A glutamine on one of the target's helices sits at the heart of this binding site, with a nanobody's long CDR3 loop draped around it. The target is a bacterial ArsR family transcriptional regulator.

Target sequence: MIKTILGSEVLEKVLIYFSQREKGYGREIAAFYDINVNQIQKQLKKLEEGAVLVSFLEGRTRVYQFNPSYIFLPELKALVQKAFQFYPSDQVEKLQMNRRRPRQTGKP

Starting nanobody: QVQLQESGGGLVMTGGSLRLSCAVSGRTLIVAMVAWFRQAPGKEREFVSGMRWSSGTTYSADSVKDRFTISRDKTKNTVYLQMNSLKPEDTAVYYCAAATFSDTLFLGYTLFWIYWGQGTQVTVSS

Predicted complex (target, then binder):
């Protein structure tokens, strides 16, 4: 979608991930997309160096989120939303799954 | 790909009530947040009340917090704005809006809301 402008499909996927899930860390995102964790970590580091993301330690894990002070954040989010509207429904559903306390289909 | 259509506007007396509806259609799966904005003549569009679609968590501007209530019916894909104790300063075109991000930082920024209805006029007379 916008990967040609960004120069990386992995970078687009990272931005889409944070559009749908407030926080994330490298291994989690890599497992979600089935992408090499080093490729994900490279993009997370690049985005943090550019002040698009910020990170914090939660225990031993470095967790990332959008930087609320990034001056182009509203424009970036609008662009990412335009790309997201063309994503396949199965991928949209997967991104929107409740990961905190899942209630499985067929069980109370 | 998402369409929004407002209804329920009209003329109402000060102190009265009105309920706005917004039908959400098209690719509704991607909708993460919905909101009502309003625009009085000669003024910028301003945030009124918003809601996370999945959880139902609501956010309202301080000026309407105790008088207006946003709600939704997920089975009808419809958003509502219940407006009570209406005042002349509530006179405006009311717009339904939607976004595909679940985010509270940009509730008042019109750029964040990528889908808009065409608006419904609410006029509050003395």
């Amino acid at each position: 979608m916008i990967k040609t402008i960004l120069g990386s499909e992995v970078l687009e996927k990272v931005l889409i991930y944070f559009s749908q899930r407030e926080k994330g860390y490298g291994r989690e995102i890599a497992a979600f997309y089935d992408i090499n964790v080093n490729q994900i970590q490279k993009q997370l580091k690049k985005l943090e160096e550019g002040a698009v993301l910020v990170s914090f330690l939660e225990g031993r894990t470095r967790v990332y989120q959008f930087n609320p002070s990034y001056i182009f954040l509203p424009e970036l989010k609008a662009l990412v939303q335009k790309a997201f509207q063309f994503y396949p429904s199965d991928q949209v559903e997967k991104l929107q799954m409740n990961r905190r306390r899942p209630r499985q289909t067929g069980k109370p | 790909q998402v369409q929004l259509q407002e209804s329920g506007g009209g003329l109402v007396m000060t102190g009265g009530s009105l309920r706005l509806s917004c039908a959400v259609s098209g690719r509704t799966l991607i909708v993460a947040m919905v909101a009502w904005f309003r625009q009085a003549p000669g003024k910028e569009r301003e945030f009124v009340s918003g809601m996370r679609w999945s959880s139902g968590t609501t956010y309202s501007a301080d000026s309407v917090k105790d008088r207006f209530t946003i709600s939704r019916d997920k089975t009808k894909n419809t958003v509502y704005l219940q407006m009570n104790s209406l005042k002349p300063e509530d006179t405006a075109v009311y717009y339904c809006a939607a976004a595909t991000f679940s985010d509270t930082l940009f509730l008042g920024y019109t750029l964040f809301w990528i889908y808009w209805g065409q608006g419904t006029q609410v006029t509050v007379s003395s």

That glutamine is the target's Gln81. Numbering runs sequentially along each chain rather than by an antibody scheme. All structures and effects on binding here are computed estimates, not measurements. Each variant mutates the reference, meaning the best nanobody so far, and is compared with it.

## Variant 1

What does I30W, a much larger side chain in CDR1, do?

Prediction: A loss. Ile30 rests against the target's Phe84, Gln85 and Val92. Tryptophan gives up Gln85, reaches Ser89 and hydrogen-bonds to the Phe84 backbone. However, the binder's Arg27 loses its bonds to the target's Tyr87 and Ser89, perhaps crowded out by the ring.

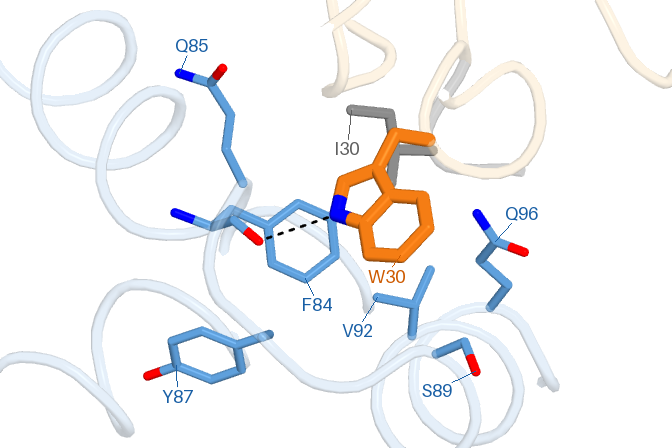
I30W near the target's Phe84, Ser89 and Val92, with the old side chain gray, the new one orange and target residues blue. Each close-up shows one of several predicted models, with close polar atoms joined by dashes; the discussion ignores those that don't recur across predictions.

## Variant 2

How does T100L/F112M in CDR3 fare?

Prediction: It binds more tightly in the model and becomes the reference. Leu100 trades threonine's side-chain hydrogen bond to the target's Gln81 for broader packing across Gln81, Phe84 and Gln85. Flexible Met112 adds contact with the target's Pro74 and Lys77. Both positions keep their backbone bonds, and either could supply the gain.

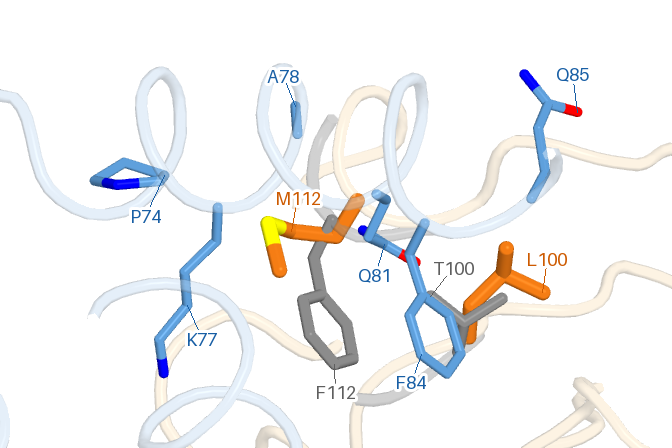
T100L/F112M with the target's Pro74, Lys77, Gln81, Phe84 and Gln85.

## Variant 3

What follows from S102E/I114L, also in CDR3?

Prediction: A gain, so both mutations are carried forward. Ser102 has no stable partner, whereas glutamate forms a salt bridge with the target's Arg99. Ile114 touches only the target's Gln81, while leucine, branching farther out, also covers Lys82 and Gln85. Their separate contributions are unknown.

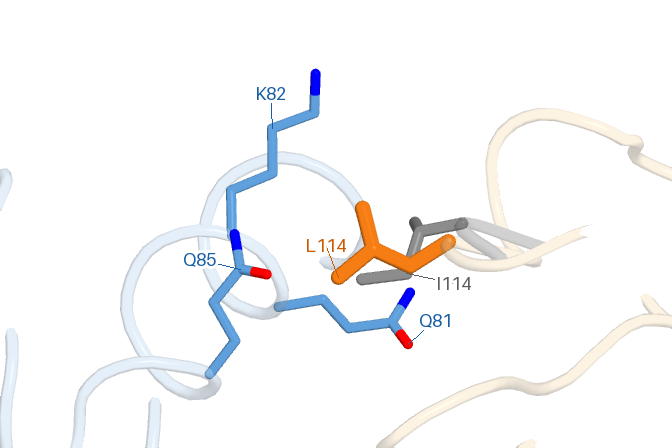
I114L beside the target's Gln81, Lys82 and Gln85.

## Variant 4

What happens with L29I/L100Y, spanning CDR1 and CDR3?

Prediction: The modelled interaction gets much weaker. Leu29 lies on the target's Ser89, Val92 and Glu93, with a backbone bond to Gln96. Isoleucine retains only Glu93. Tyr100 and the neighboring Phe101 both lose the target's Phe84, suggesting that the added ring fits poorly.

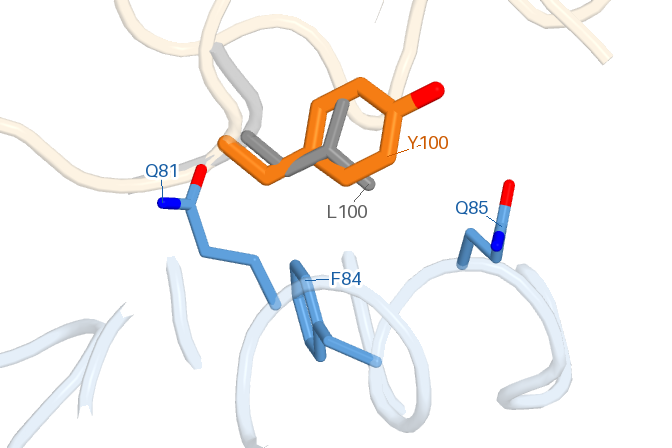
L100Y beside the target's Gln81, Phe84 and Gln85.

## Variant 5

And L100Y/L107G, both in CDR3?

Prediction: A large loss. The model cannot place this variant with confidence, so contacts offer no explanation. Leu107 has no lasting target contact in the reference, which casts suspicion on Tyr100, although glycine could also loosen the loop.

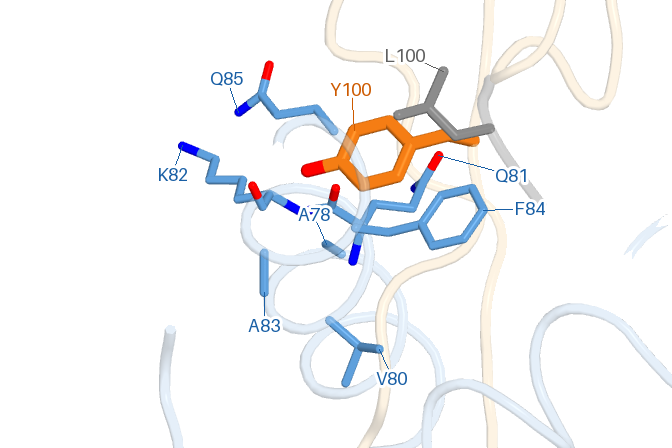
L100Y near the target's Gln81, Phe84 and Gln85, with the variant overlaid on the reference pose.

## Variant 6

How does F101V, a smaller hydrophobic residue in CDR3, compare?

Prediction: It scores below the reference. Phe101 spans the target's Ser19, Gln20, Val80, Gln81 and Phe84. Valine keeps only Ser19 and Gln81, and is probably too short to fill the space.

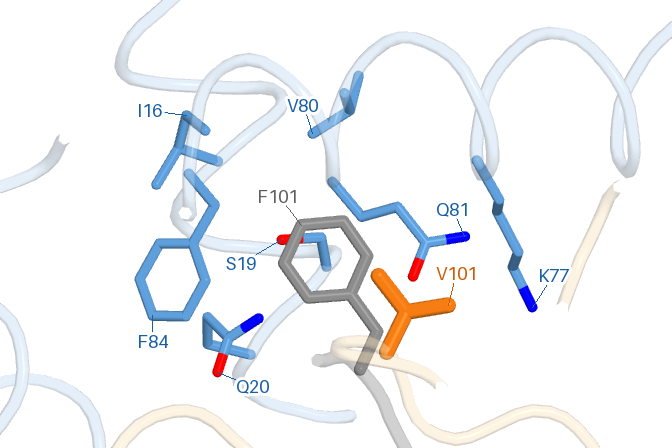
F101V among the target's Ser19, Gln20, Val80, Gln81 and Phe84.

## Variant 7

What is the effect of F106Y/Y115L in CDR3?

Prediction: Negative. Tyr106 preserves phenylalanine's packing on the target's Leu73 and Pro74, though the binder's Leu105 slips off the target's Pro68. Leu115 has no hydroxyl to continue tyrosine's hydrogen bond to the target's Gln85, a plausible cost.

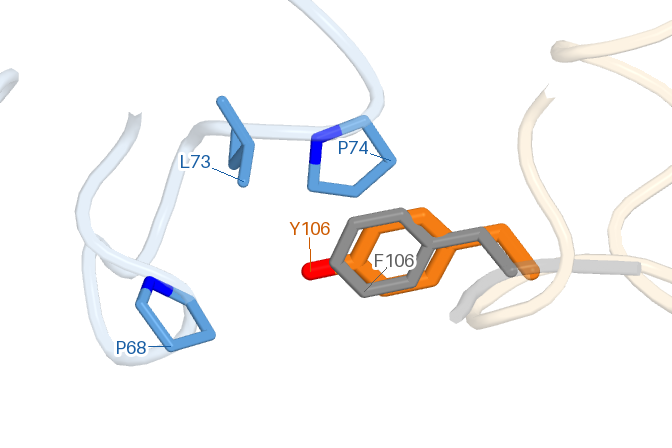
F106Y near the target's Pro68, Leu73 and Pro74.

## Variant 8

Where does R27L/F106Y, in CDR1 and CDR3, leave the design?

Prediction: Far below the reference. Arg27 hydrogen-bonds to the target's Ser89 and the backbones of Gln85 and Tyr87. Leucine cannot, and the binder's Leu29 and Ile30 shed packing too, suggesting that arginine anchors CDR1. Tyr106 also loses the target's Leu73, so the blame may be shared.

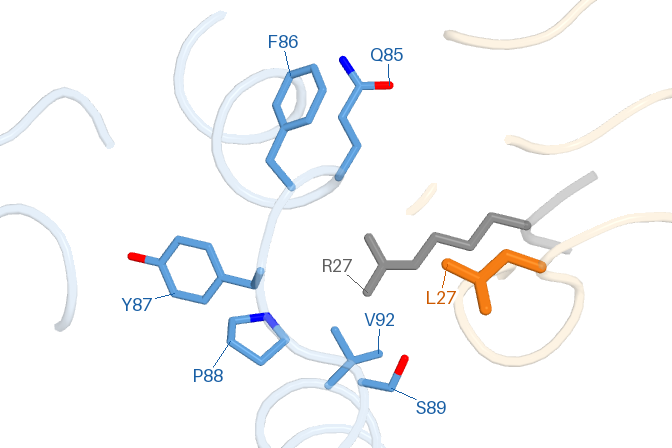
R27L near the target's Gln85, Tyr87 and Ser89.

## Variant 9

What if L29S/F106G shrinks side chains in both loops?

Prediction: Binding is expected to be much weaker. Ser29 keeps the backbone bond to the target's Gln96 but none of leucine's packing. Gly106 has no side chain to cover the target's Leu73 and Pro74. Hydrophobic contact thus disappears at both ends of the site.

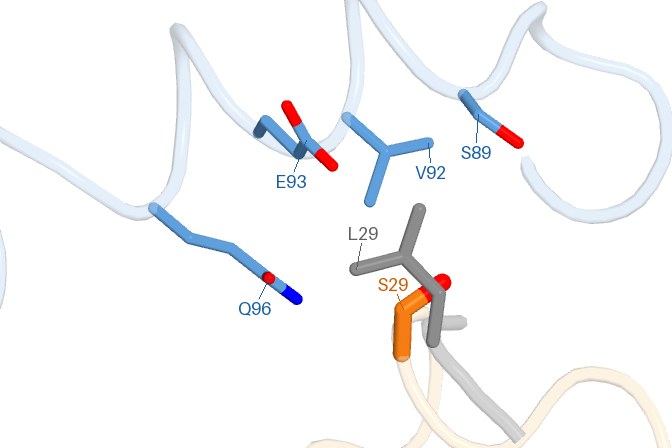
L29S near the target's Ser89, Val92, Glu93 and Gln96.

## Variant 10

What comes of S54T/Y109I, in CDR2 and CDR3?

Prediction: Little change, and the reference stays. Ser54 only grazes the target's Arg99, while threonine hydrogen-bonds to it. Ile109 gives up tyrosine's bond to the target's Glu75 and most of its packing on Pro74 and Glu75. The effects may cancel, or both may be small.

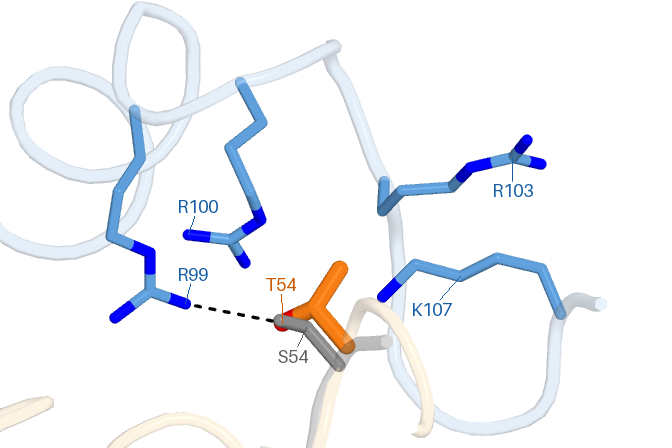
S54T near the target's Arg99 and Arg100.

## Variant 11

How does a positive charge in CDR1, I30R, play out?

Prediction: As a loss. Arg30 keeps isoleucine's contact with the target's Val92 and bonds to Gln96 and the backbones of Gln85 and Tyr87. Meanwhile, the binder's Arg27 loses its bonds to Gln85, Tyr87 and Ser89. Like tryptophan, the newcomer seems to compete with its neighbor.

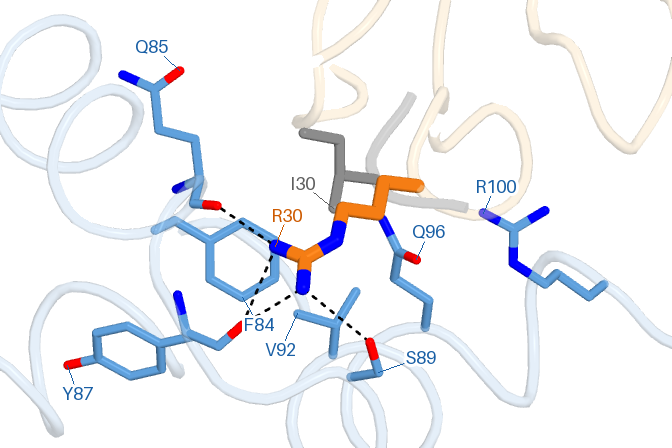
I30R near the target's Gln85, Tyr87, Val92 and Gln96.

## Variant 12

What about L100G/L111F in CDR3?

Prediction: The effect is strongly negative. No reliable binding pose emerges. Glycine removes the side chain that covers the target's Gln81, Phe84 and Gln85, and phenylalanine adds bulk where Leu111 meets the target's Glu75 and Ala78. Either might be responsible.

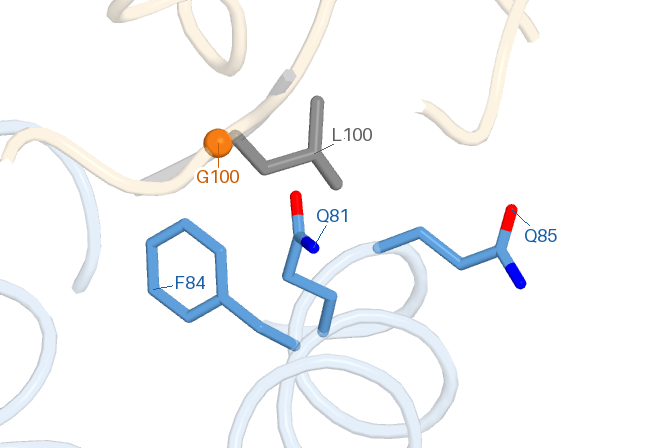
L100G by the target's Gln81, Phe84 and Gln85, with the variant superimposed on the reference pose.

## Variant 13

What does F101M, replacing a CDR3 ring with a flexible chain, do?

Prediction: The modelled interaction gets stronger, making this the reference. Methionine keeps the target's Ser19 and Gln81 and gives up Gln20, Val80 and Phe84, as valine does. It also reaches Lys77 and gains a backbone bond to Gln81, while the binder's Ile30 regains Phe84. Length and flexibility appear to count for more here than an aromatic ring.

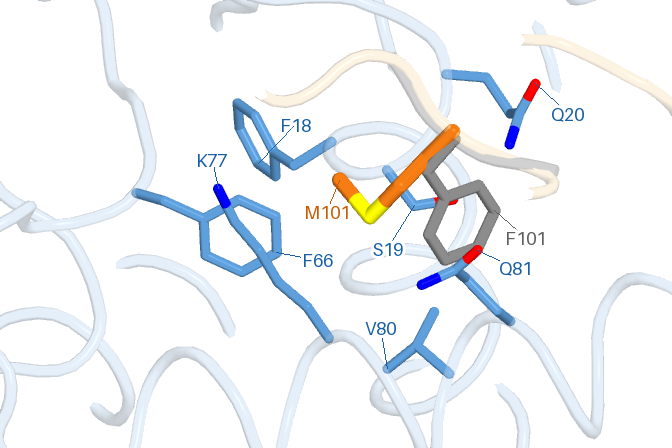
F101M among the target's Ser19, Lys77, Val80 and Gln81.

## Variant 14

How does L29S/L111A, in CDR1 and CDR3, score?

Prediction: Below the reference. Ser29 loses leucine's packing and merely brushes the target's Val92, Gln96 and Arg100. Ala111 leaves the target's Pro74 and Glu75, and the binder's Met112 also leaves Pro74. Both replacements look too small.

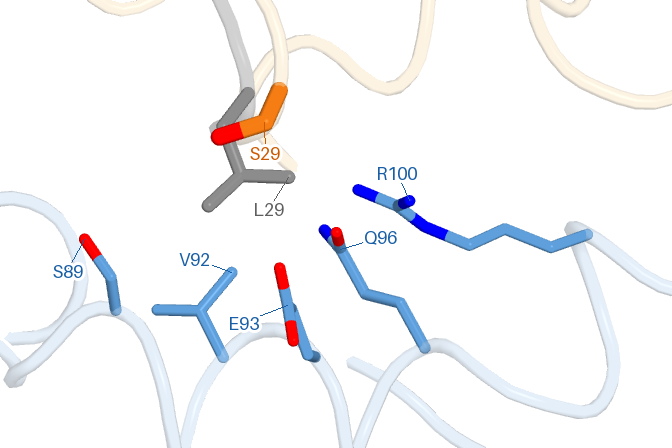
L29S near the target's Val92, Gln96 and Arg100.

## Variant 15

What results from I30E/L100F, again in both loops?

Prediction: A large loss. Glu30 keeps the target's Val92 but abandons Phe84 and Gln85, as might be expected of a charge beside a nonpolar patch. The backbone bond to the target's Gln96 shifts from Leu29 to Glu30. Phe100 keeps its backbone bonds but no longer packs on the target's Gln81. Neither mutation is tested alone.

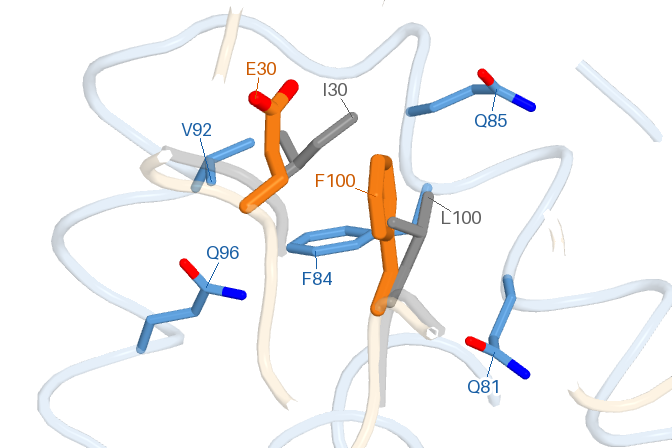
I30E/L100F with the target's Gln81, Phe84, Gln85, Val92 and Gln96.

## Variant 16

What does S54G/L114V, in CDR2 and CDR3, bring?

Prediction: About the same binding, so it is not kept. Position 54 has no steady contact before or after. The shorter Val114 holds the target's Gln81 but loses Lys82, while other CDR3 contacts around the target's Pro74, Glu75 and Lys77 reshuffle, possibly compensating.

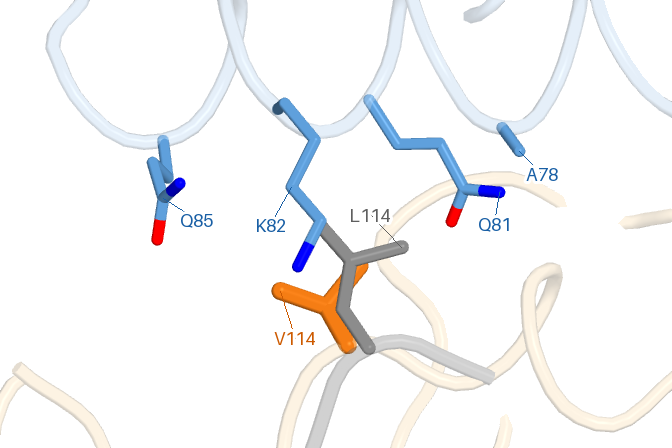
L114V beside the target's Gln81 and Lys82.

## Variant 17

How does L111M in CDR3 turn out?

Prediction: It scores level with the reference, which stays. Methionine retains leucine's contacts with the target's Pro74 and Glu75 and adds Ala78. An extra contact need not bring a predicted gain.

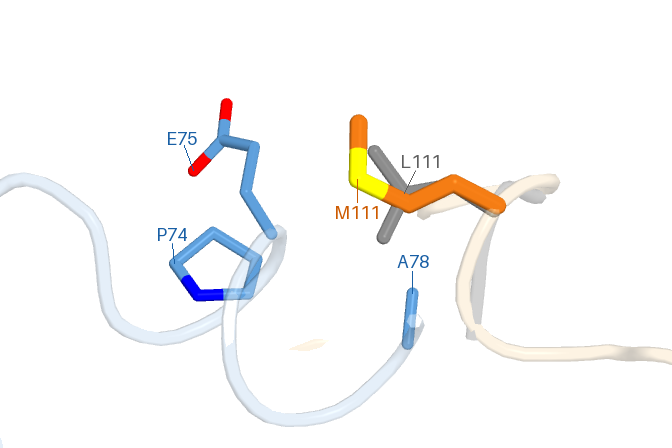
L111M beside the target's Pro74, Glu75 and Ala78.

## Variant 18

What happens when F106G/M112F removes one CDR3 ring and restores another?

Prediction: The variant binds more weakly in the model. Gly106 leaves the target's Leu73 and Pro74, and the binder's Leu105 loses the target's Pro68. Phe112 packs on the target's Gln81 in place of methionine's Pro74 and Lys77. Together, the mutations seem to loosen the hold around Pro74.

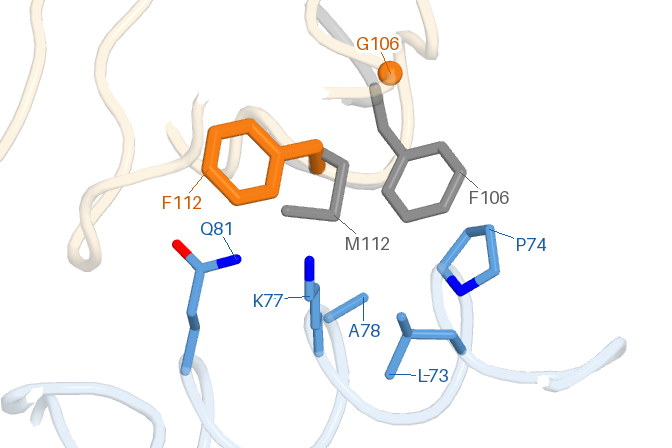
F106G/M112F with the target's Leu73, Pro74, Lys77 and Gln81.

## What the predictions favor

The best design is variant 13, carrying T100L/F101M/S102E/F112M/I114L. It is predicted to bind far more tightly than the starting nanobody, with a confidently modelled interface.

Final sequence: QVQLQESGGGLVMTGGSLRLSCAVSGRTLIVAMVAWFRQAPGKEREFVSGMRWSSGTTYSADSVKDRFTISRDKTKNTVYLQMNSLKPEDTAVYYCAAALMEDTLFLGYTLMWLYWGQGTQVTVSS

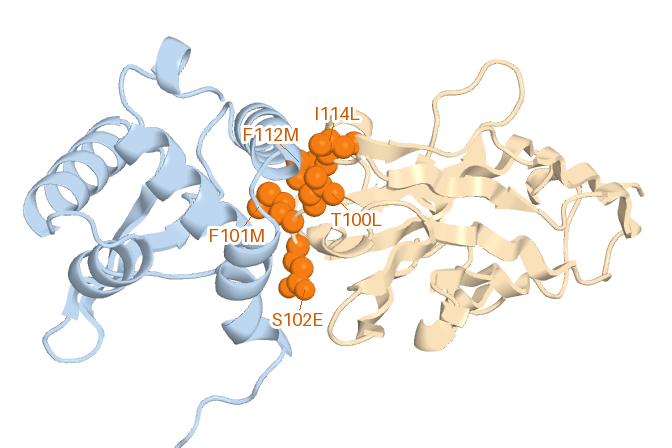
The final complex, with the target pale blue, the binder pale orange and side chains that differ from the start as orange spheres.

At the center, the predictions favor aliphatic side chains. The binder's Leu100, Met101 and Met112 all make backbone bonds to the target's Gln81, and Leu114 packs beside it. Every variant with a ring or glycine at position 100 shows a large predicted loss, though always alongside a second mutation. Position 101 prefers methionine to phenylalanine, and phenylalanine to valine.

In CDR1, the predictions favor keeping Arg27 for its hydrogen bonds, with Leu29 and Ile30 covering the target's Val92. Bulky or charged residues at position 30 are best avoided.

At the other end, the binder's Phe106 covers the target's Leu73 and Pro74, and position 111 accepts leucine or methionine. Among the polar contacts, the binder's Asp103 pairs with the target's Lys77, and Tyr115 bonds to the target's Gln85. The Glu102 salt bridge is not part of the final interface, so its value is uncertain, and position 54 appears tolerant. Above all, the predictions argue against shrinking the hydrophobic side chains at either end or adding hydrogen bonds that displace those of Arg27.